# Nanobody design against the Nitrosotalea UspA domain protein

Target, the UspA domain protein from Nitrosotalea: MFKHIFVPYDGSNYSKHAFQVALEIATKFGSKITLVTCLFRPPEDESFYISEHIKNMDSLKNNAIIDLARLQEIAKVNKISADVHVMSCNSAVEALTTFANSNKVDLIVMGTRGNTGFKPLLLGSVSIGVSQHATCPILLVK

Starting nanobody, numbered sequentially along the chain: QVQLVETGGGLVQPGGSLRLSCTASGFIFRIFLMTWYRQAPGKQRELVAVIFSGGGNTNYTDSVRGRFTISRDNTKNMVYLQMNSLKPEDTAVYYCNVLFYNSWGQGTQVTVSS

Computed backbone of the complex, before any changes:
């Protein structure tokens, strides 16, 4: 059990801590890990603003790739296979749950909050939504 | 206000030993895995060793496995790297790090020369 662990990753300390927990579980069960970063594309109809959003999106994608490569290196030293994906998303909940179901993930390990989480809330909207729609066990990491 | 301060580097002959120390502050040390990296002149920084938060699970890159030992003291917020059987190719600046911190300390220079 727990042969394929899915880790939504947004660069927050919460998602980094989730990766550490997932890695420890993976070393115990001999699991592989899949890391997924969703980059949100805001709807926009101004060409000037659209051009700036495209440039900003490329920068965010490159930073995500660098950050994910560091996580892959840590996994590799621990003898764990870690696949990484960066995708453009309109809805993080829909994208993450669809990806997990399509890839036959058997455990989701994710942070309780993301980069935009409000401090009075215990759970962010993405973690709540994934918990409600996922078809496998989910482990939330504080 | 994360602070990572590396010490214990120096000049040593091949086959010698050094023990590096890293003092960590500004975060809850005991819940995070810690790493050592190194950067030789003209090369990219590379991962050397990993230690999980409980201290019992450790892993190393192949080039140092069997020669280096990573350890930690969660009561003192310290991580160590015991380096034995040092080789000239181990010459580098050594850095400790914690995953969420995207910056680097000053590091500590290790020089192995014949």
């Amino acid at each position: 059990m727990f042969k394929h662990i899915f880790v939504p990753y947004d660069g927050s300390n919460y998602s980094k801590h989730a990766f550490q927990v997932a890695l420890e579980i993976a070393t115990k069960f001999g699991s592989k890990i899949t890391l997924v970063t969703c980059l949100f594309r805001p709807p926009e109809d101004e060409s000037f603003y659209i051009s700036e959003h495209i440039k900003n999106m490329d920068s965010l994608k490159n930073n995500a790739i660098i950050d994910l490569a560091r996580l892959q290196e840590i996994a590799k030293v621990n003898k764990i296979s870690a696949d990484v994906h960066v995708m453009s998303c309109n809805s993080a909940v829909e994208a993450l749950t669809t990806f997990a179901n399509s890839n036959k993930v058997d455990l989701i390990v994710m942070g309780t909050r993301g980069n935009t989480g409000f401090k009075p809330l215990l759970l962010g909207s993405v973690s709540i939504g994934v918990s409600q729609h996922a078809t496998c066990p989910i482990l939330l990491v504080k | 206000q994360v602070q990572l301060v590396e010490t214990g580097g120096g000049l040593v002959q091949p086959g010698g030993s050094l023990r590096l120390s890293c003092t960590a502050s500004g975060f809850i040390f005991r819940i995070f895995l810690m790493t050592w990296y190194r950067q030789a002149p003209g090369k990219q920084r590379e991962l050397v060793a990993v230690i999980f938060s409980g201290g019992g699970n450790t892993n190393y890159t192949d080039s140092v496995r069997g020669r280096f030992t990573i350890s930690r003291d969660n009561t003192k917020n310290m991580v160590y790297l015991q380096m034995n059987s040092l080789k000239p190719e181990d010459t580098a600046v050594y850095y400790c790090n914690v995953l969420f911190y995207n910056s680097w300390g000053q590091g500590t220079q290790v020089t192995v020369s014949s």

All structures and binding changes here are computational predictions, not experimental observations.

## 1. L33G

In the starting design, the first incumbent, L33 of CDR1 packed against target Q20. Following L33G, the binder was predicted to bind far less tightly, and the mutation was dropped. No reliable pose emerged. Glycine probably removed needed packing and loosened the loop.

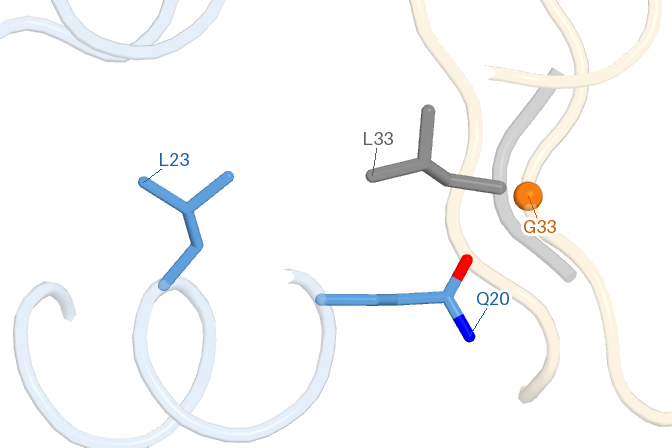
L33G beside target Q20 and L23, with the old side chain gray, the new one orange and target residues blue. Only one of the repeated predictions is pictured each time, with dashes for its possible hydrogen bonds; only those that persist from model to model count as bonds in the text.

## 2. N59Q

N59 of CDR2 lay against target V77 and N78 and hydrogen-bonded to N78. Introducing N59Q lowered predicted binding sharply, so N59 stayed. The complex could not be modelled confidently. Glutamine keeps the amide but adds a carbon, which may have spoiled the hydrogen-bond geometry.

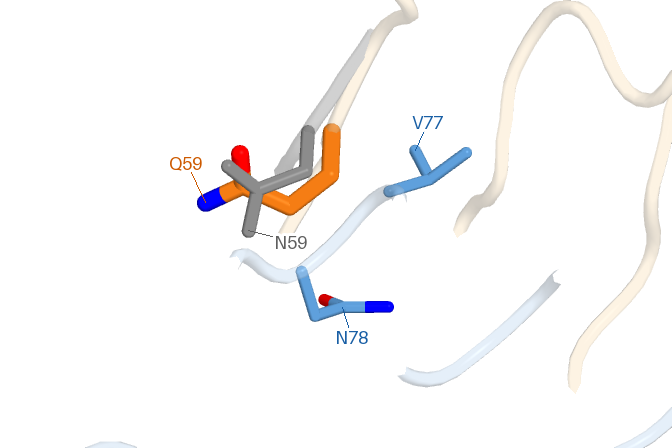
N59Q beside target V77 and N78.

## 3. F52T

F52 of CDR2 covered the target's helical residues L23, E24 and N78. The predicted consequence of F52T was greatly weakened binding, and the incumbent stood. The variant had no dependable pose. Threonine probably left bare a patch that nothing else in this design could cover.

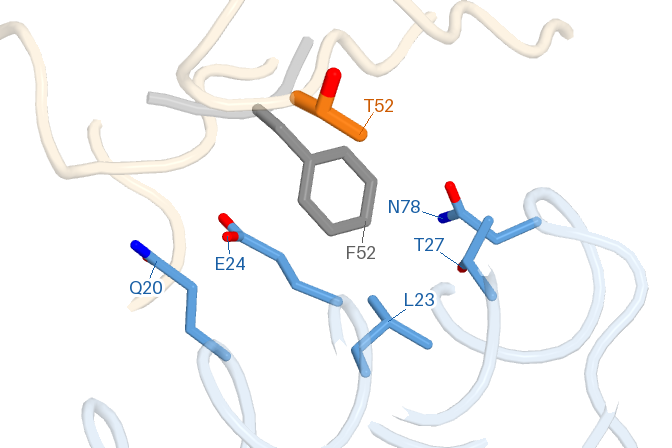
F52T beside target Q20, L23, E24, T27 and N78.

## 4. F100G

F100 of CDR3 packed on target N13 and made a backbone hydrogen bond to K16. Per the model, binding after F100G moved upward, and the variant became the incumbent.

G100 only grazed target Y9 and K16. Elsewhere, binder L33 gained packing on target I74 and binder N102 bonded to target D67, while binder N97 lost its bond to target R70. Removing the ring may have let the nanobody settle better against the helices.

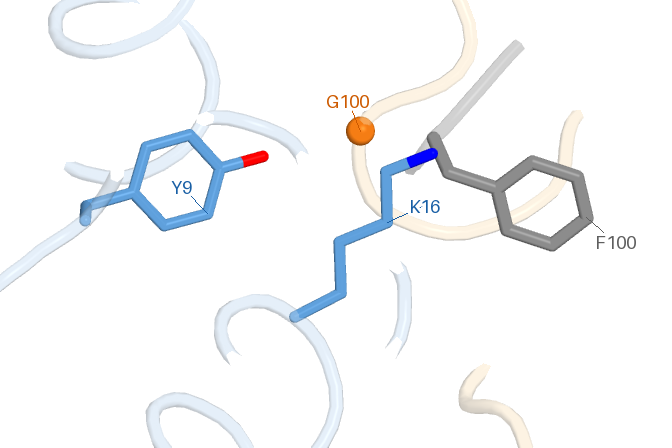
F100G near target Y9 and K16, with the old binder laid onto the new pose.

## 5. N59L

N59L replaced the amide that bonded to target N78 and rested on V77. Following this mutation, the binder was expected to bind much less tightly, and it was discarded. No trustworthy pose was found. Leucine is close to asparagine in shape but has no hydrogen-bonding side chain, suggesting that packing alone was insufficient.

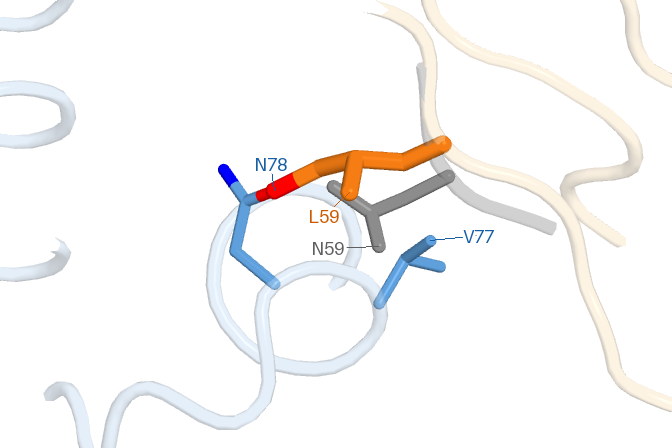
N59L beside target V77 and N78.

## 6. F52Q

F52Q exchanged the ring over target L23, E24 and N78 for a flexible amide. Introducing it lowered predicted binding, so F52 remained. Q52 merely brushed those residues and Q20. Binder F32 gained packing on target K16, apparently too little to offset the uncovered patch.

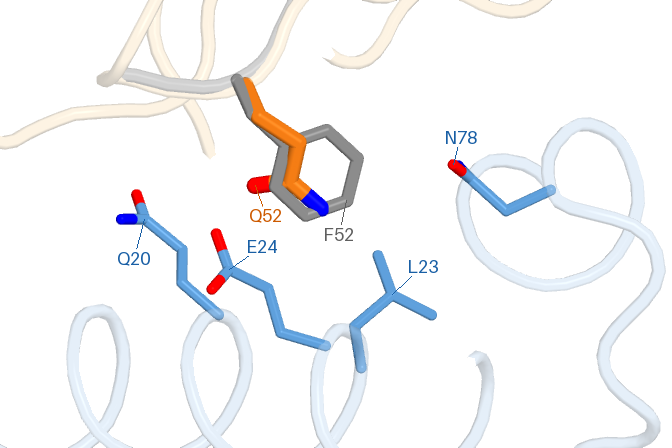
F52Q beside target Q20, L23, E24 and N78.

## 7. F52A

F52A cut the side chain covering target L23, E24 and N78 to a methyl group. The computed consequence was severely weakened binding, leaving the incumbent unchanged. The pose was uncertain. Alanine is nonpolar but has little reach, so the patch probably needed bulk.

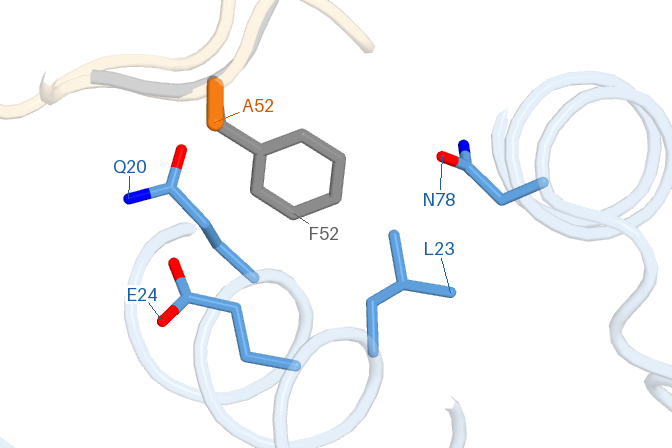
F52A near target Q20, L23, E24 and N78, with the variant laid onto the earlier pose.

## 8. F52S and N59S

Serines replaced binder F52, which covered target L23, E24 and N78, and binder N59, which contacted V77 and N78. Per the model, binding moved far downward, and neither mutation was kept. No convincing pose formed. Both contacts with target N78 were probably compromised, but the two effects could not be separated.

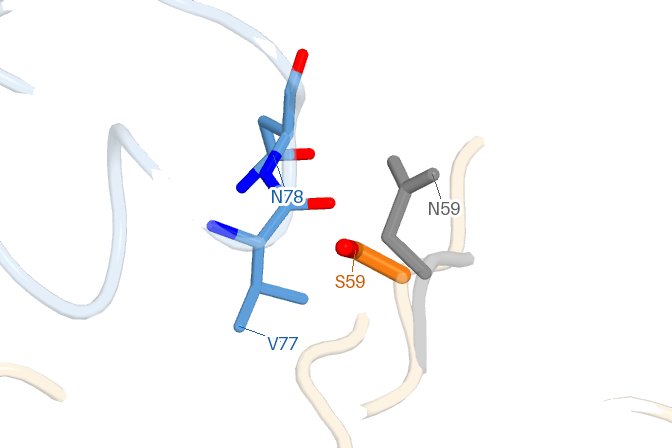
N59S near target V77 and N78, with the variant laid onto the earlier pose.

## 9. S53N

S53 of CDR2 made only marginal contact with target Q20. Following S53N, the binder was predicted to bind more tightly, and the mutation joined F100G in the incumbent. N53 hydrogen-bonded to Q20, plausibly because the longer amide spanned a gap that serine could not.

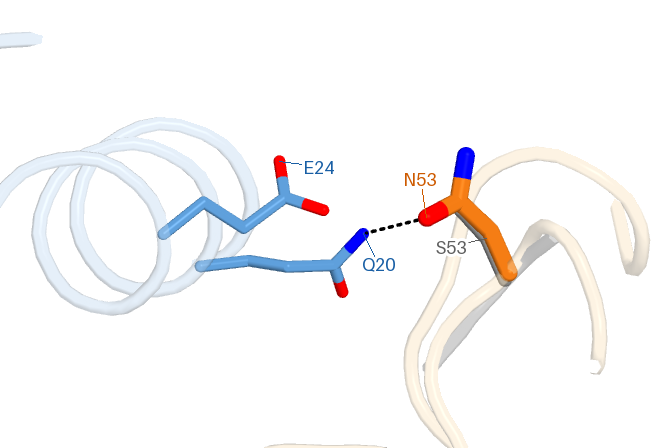
S53N beside target Q20 and E24.

## 10. N59M

N59M put a flexible, nonpolar chain where asparagine had packed on target V77 and bonded to N78. Introducing it lowered modelled binding steeply, and N59 was retained. There was no reliable pose. Flexibility apparently could not substitute for a well-placed amide.

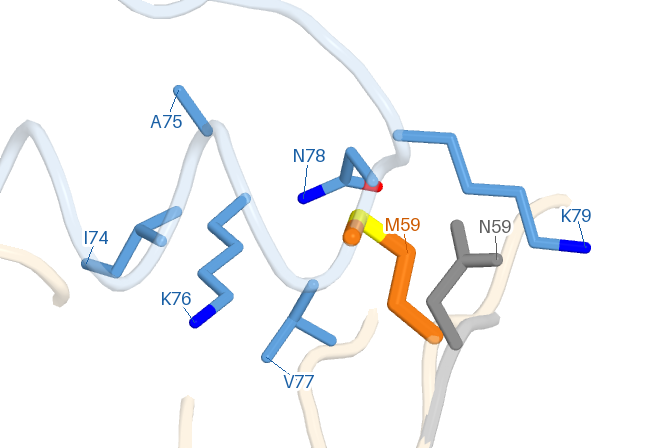
N59M near target I74, V77, N78 and K79, with the variant laid onto the earlier pose.

## 11. N59R

N59R placed a long, positive side chain at the same contact with target V77 and N78. The predicted consequence was much weaker binding, so the incumbent held. R59 still packed on both residues but lacked the hydrogen bond, and nearby target K79 may have repelled it. Together, the substitutions here suggested a need for both asparagine's length and its polarity.

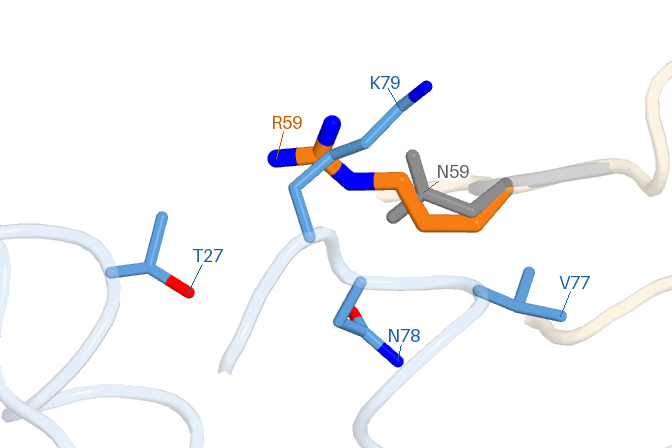
N59R beside target T27, V77, N78 and K79.

## 12. I31E

I31 of CDR1 engaged target Q20 through a backbone hydrogen bond. Per the model, binding after I31E moved upward, and the mutation was carried forward.

E31 kept that bond and also packed on and hydrogen-bonded to target H17. A carboxylate suits histidine, which probably explained the gain. Binder L99 picked up target L71, while binder F52 lost packing on target Q20 and binder N53 lost its bond to it.

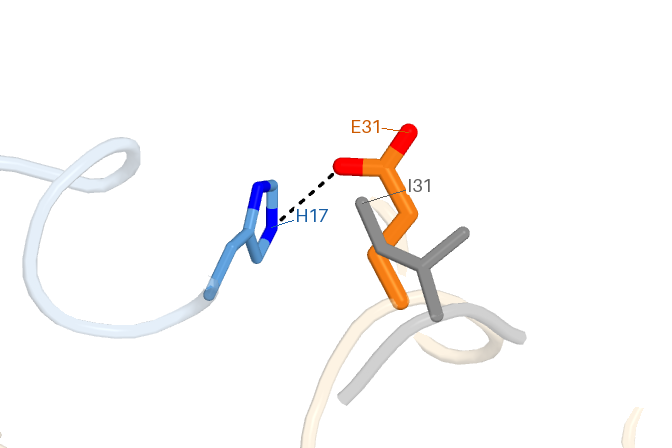
I31E beside target H17.

## 13. N97A and L99S

In CDR3, N97 barely reached target R70, whereas L99 packed among K16, F19, Q20 and L71. Following N97A and L99S together, the binder was predicted to bind far less tightly, and both were dropped.

A97 had no steady contact, and S99 only skimmed target K16, Q20, L71 and I74. Binder Y101 gained contacts with target N13 and K16, and binder N102 with R70. Lost hydrophobic packing at 99 was the likelier cause, though neither mutation was tested alone.

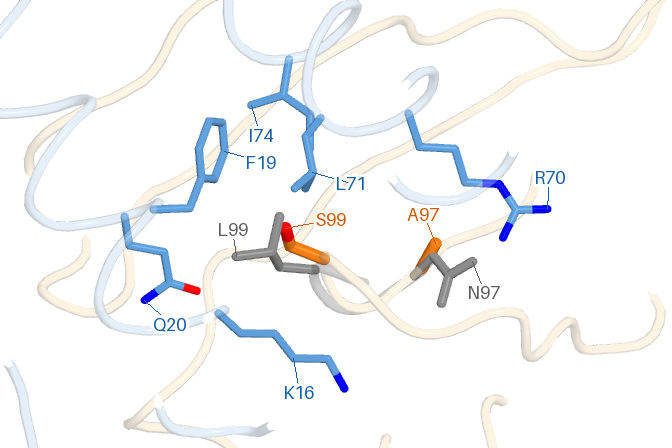
L99S and N97A near target K16, F19, Q20, R70, L71 and I74.

## 14. F32R

F32 of CDR1 rested on target N13, K16 and H17. Introducing F32R lowered predicted binding, and phenylalanine stayed.

R32 touched those residues and Q20 only lightly. Binder E31 lost its bond to target H17 and binder T35 its packing on I74. Binder L99 traded target Q20 for I74, and binder G100 gained a backbone bond to K16. Arginine probably fitted less well than a flat ring and brought unwelcome positive charge near target K16.

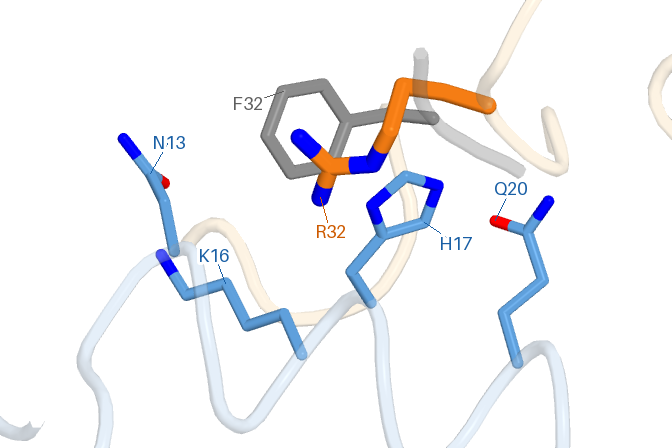
F32R beside target N13, K16, H17 and Q20.

## 15. L33W and F52N

Binder L33 packed on target Q20 and I74, with a backbone bond to Q20, while binder F52 covered L23, E24 and N78. The predicted consequence of L33W with F52N was strengthened binding, and the pair entered the incumbent.

W33 kept the backbone bond and packed on target Q20, L23, E24 and N78, while N52 hydrogen-bonded to E24. Binder L99 gained target I74. Binder V50 lost contact with target V77, and binder Y101 and W104 lost contacts with R70. Tryptophan appeared to take over the ring's former patch, which would explain why position 52 could now be small and polar. Neither mutation was isolated, so the credit belonged to the pair.

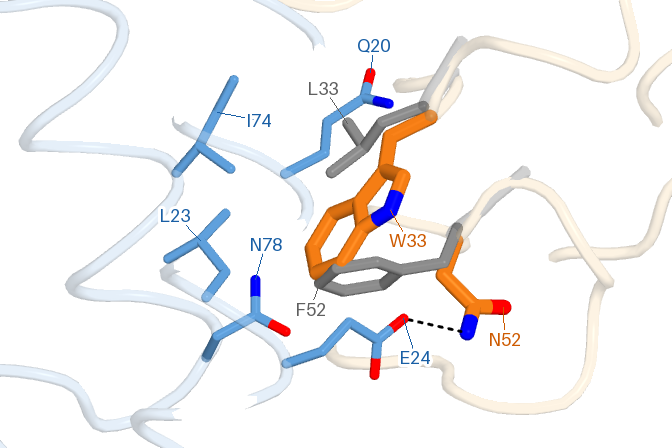
L33W and F52N beside target Q20, L23, E24, I74 and N78.

## 16. N57Y

N57 of CDR2 lightly touched target E24, T27 and N78. Per the model, binding after N57Y moved far downward, and the mutation was set aside. With no dependable pose, the cause was unclear. The ring may have crowded this edge of the interface.

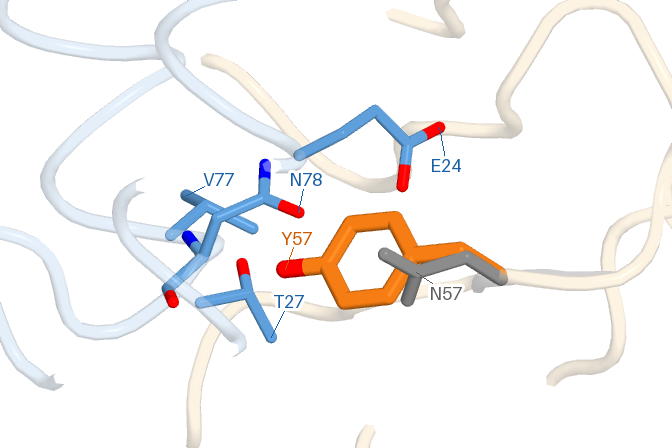
N57Y near target E24, T27, V77 and N78, with the variant laid onto the earlier pose.

## 17. L99F

Binder L99 now packed on target K16, F19, Q20, L71 and I74. Following L99F, the binder was predicted to bind about as tightly as the incumbent, which stayed in place.

F99 kept those contacts and added target L23. Binder V50 gained target I74 and V77, and binder Y101 a backbone bond to R70. However, binder L47 lost its backbone bond to target E73, and binder N102 its bond to D67. Gains and losses seemed to cancel.

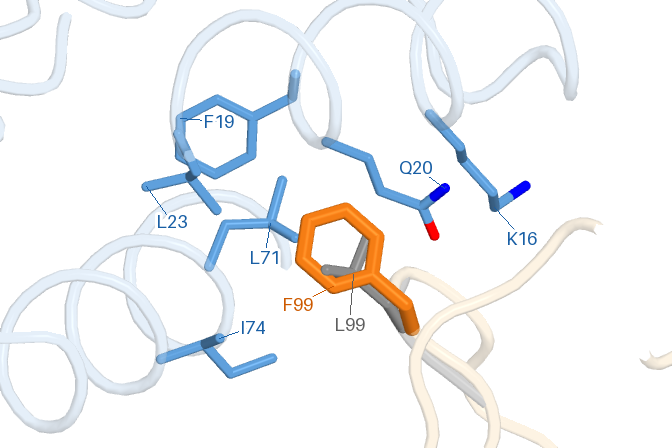
L99F beside target K16, F19, Q20, L23, L71 and I74.

## The best design and what the target favors

The best design carried I31E, L33W, F52N, S53N and F100G. It had a confidently modelled interface and far better predicted binding than the start.

Final sequence: QVQLVETGGGLVQPGGSLRLSCTASGFIFREFWMTWYRQAPGKQRELVAVINNGGGNTNYTDSVRGRFTISRDNTKNMVYLQMNSLKPEDTAVYYCNVLGYNSWGQGTQVTVSS

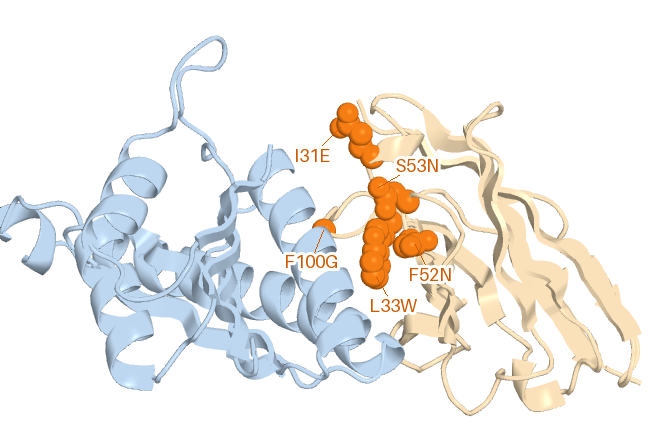
The final complex, with the target pale blue, the binder pale orange and side chains that differ from the start as orange spheres.

The predictions favored an aromatic ring over the target's helical L23, E24 and N78, supplied by binder F52 or, preferably, by W33 paired with N52. They also favored a large hydrophobic residue at binder 99, leucine or phenylalanine, against target F19, L71 and I74, and binder F32 against target N13, K16 and H17. Glycine was preferred to phenylalanine at binder 100.

Among polar positions, the model favored binder N59 at target N78 over every replacement tried, and binder E31 at target H17. Binder N53 helped when introduced, although its hydrogen bond did not persist. Binder L47 on target E73, I74 and V77, T35 on I74, and N102 bonded to D67 and R70 completed the interface, but these positions were never varied. Neither was binder R65, which remained near the like-charged target K79.

The predictions argued against glycine at binder 33, arginine at 32, tyrosine at 57, the N97A and L99S pair, replacing N59, and removing the ring at 52 without another to cover its patch.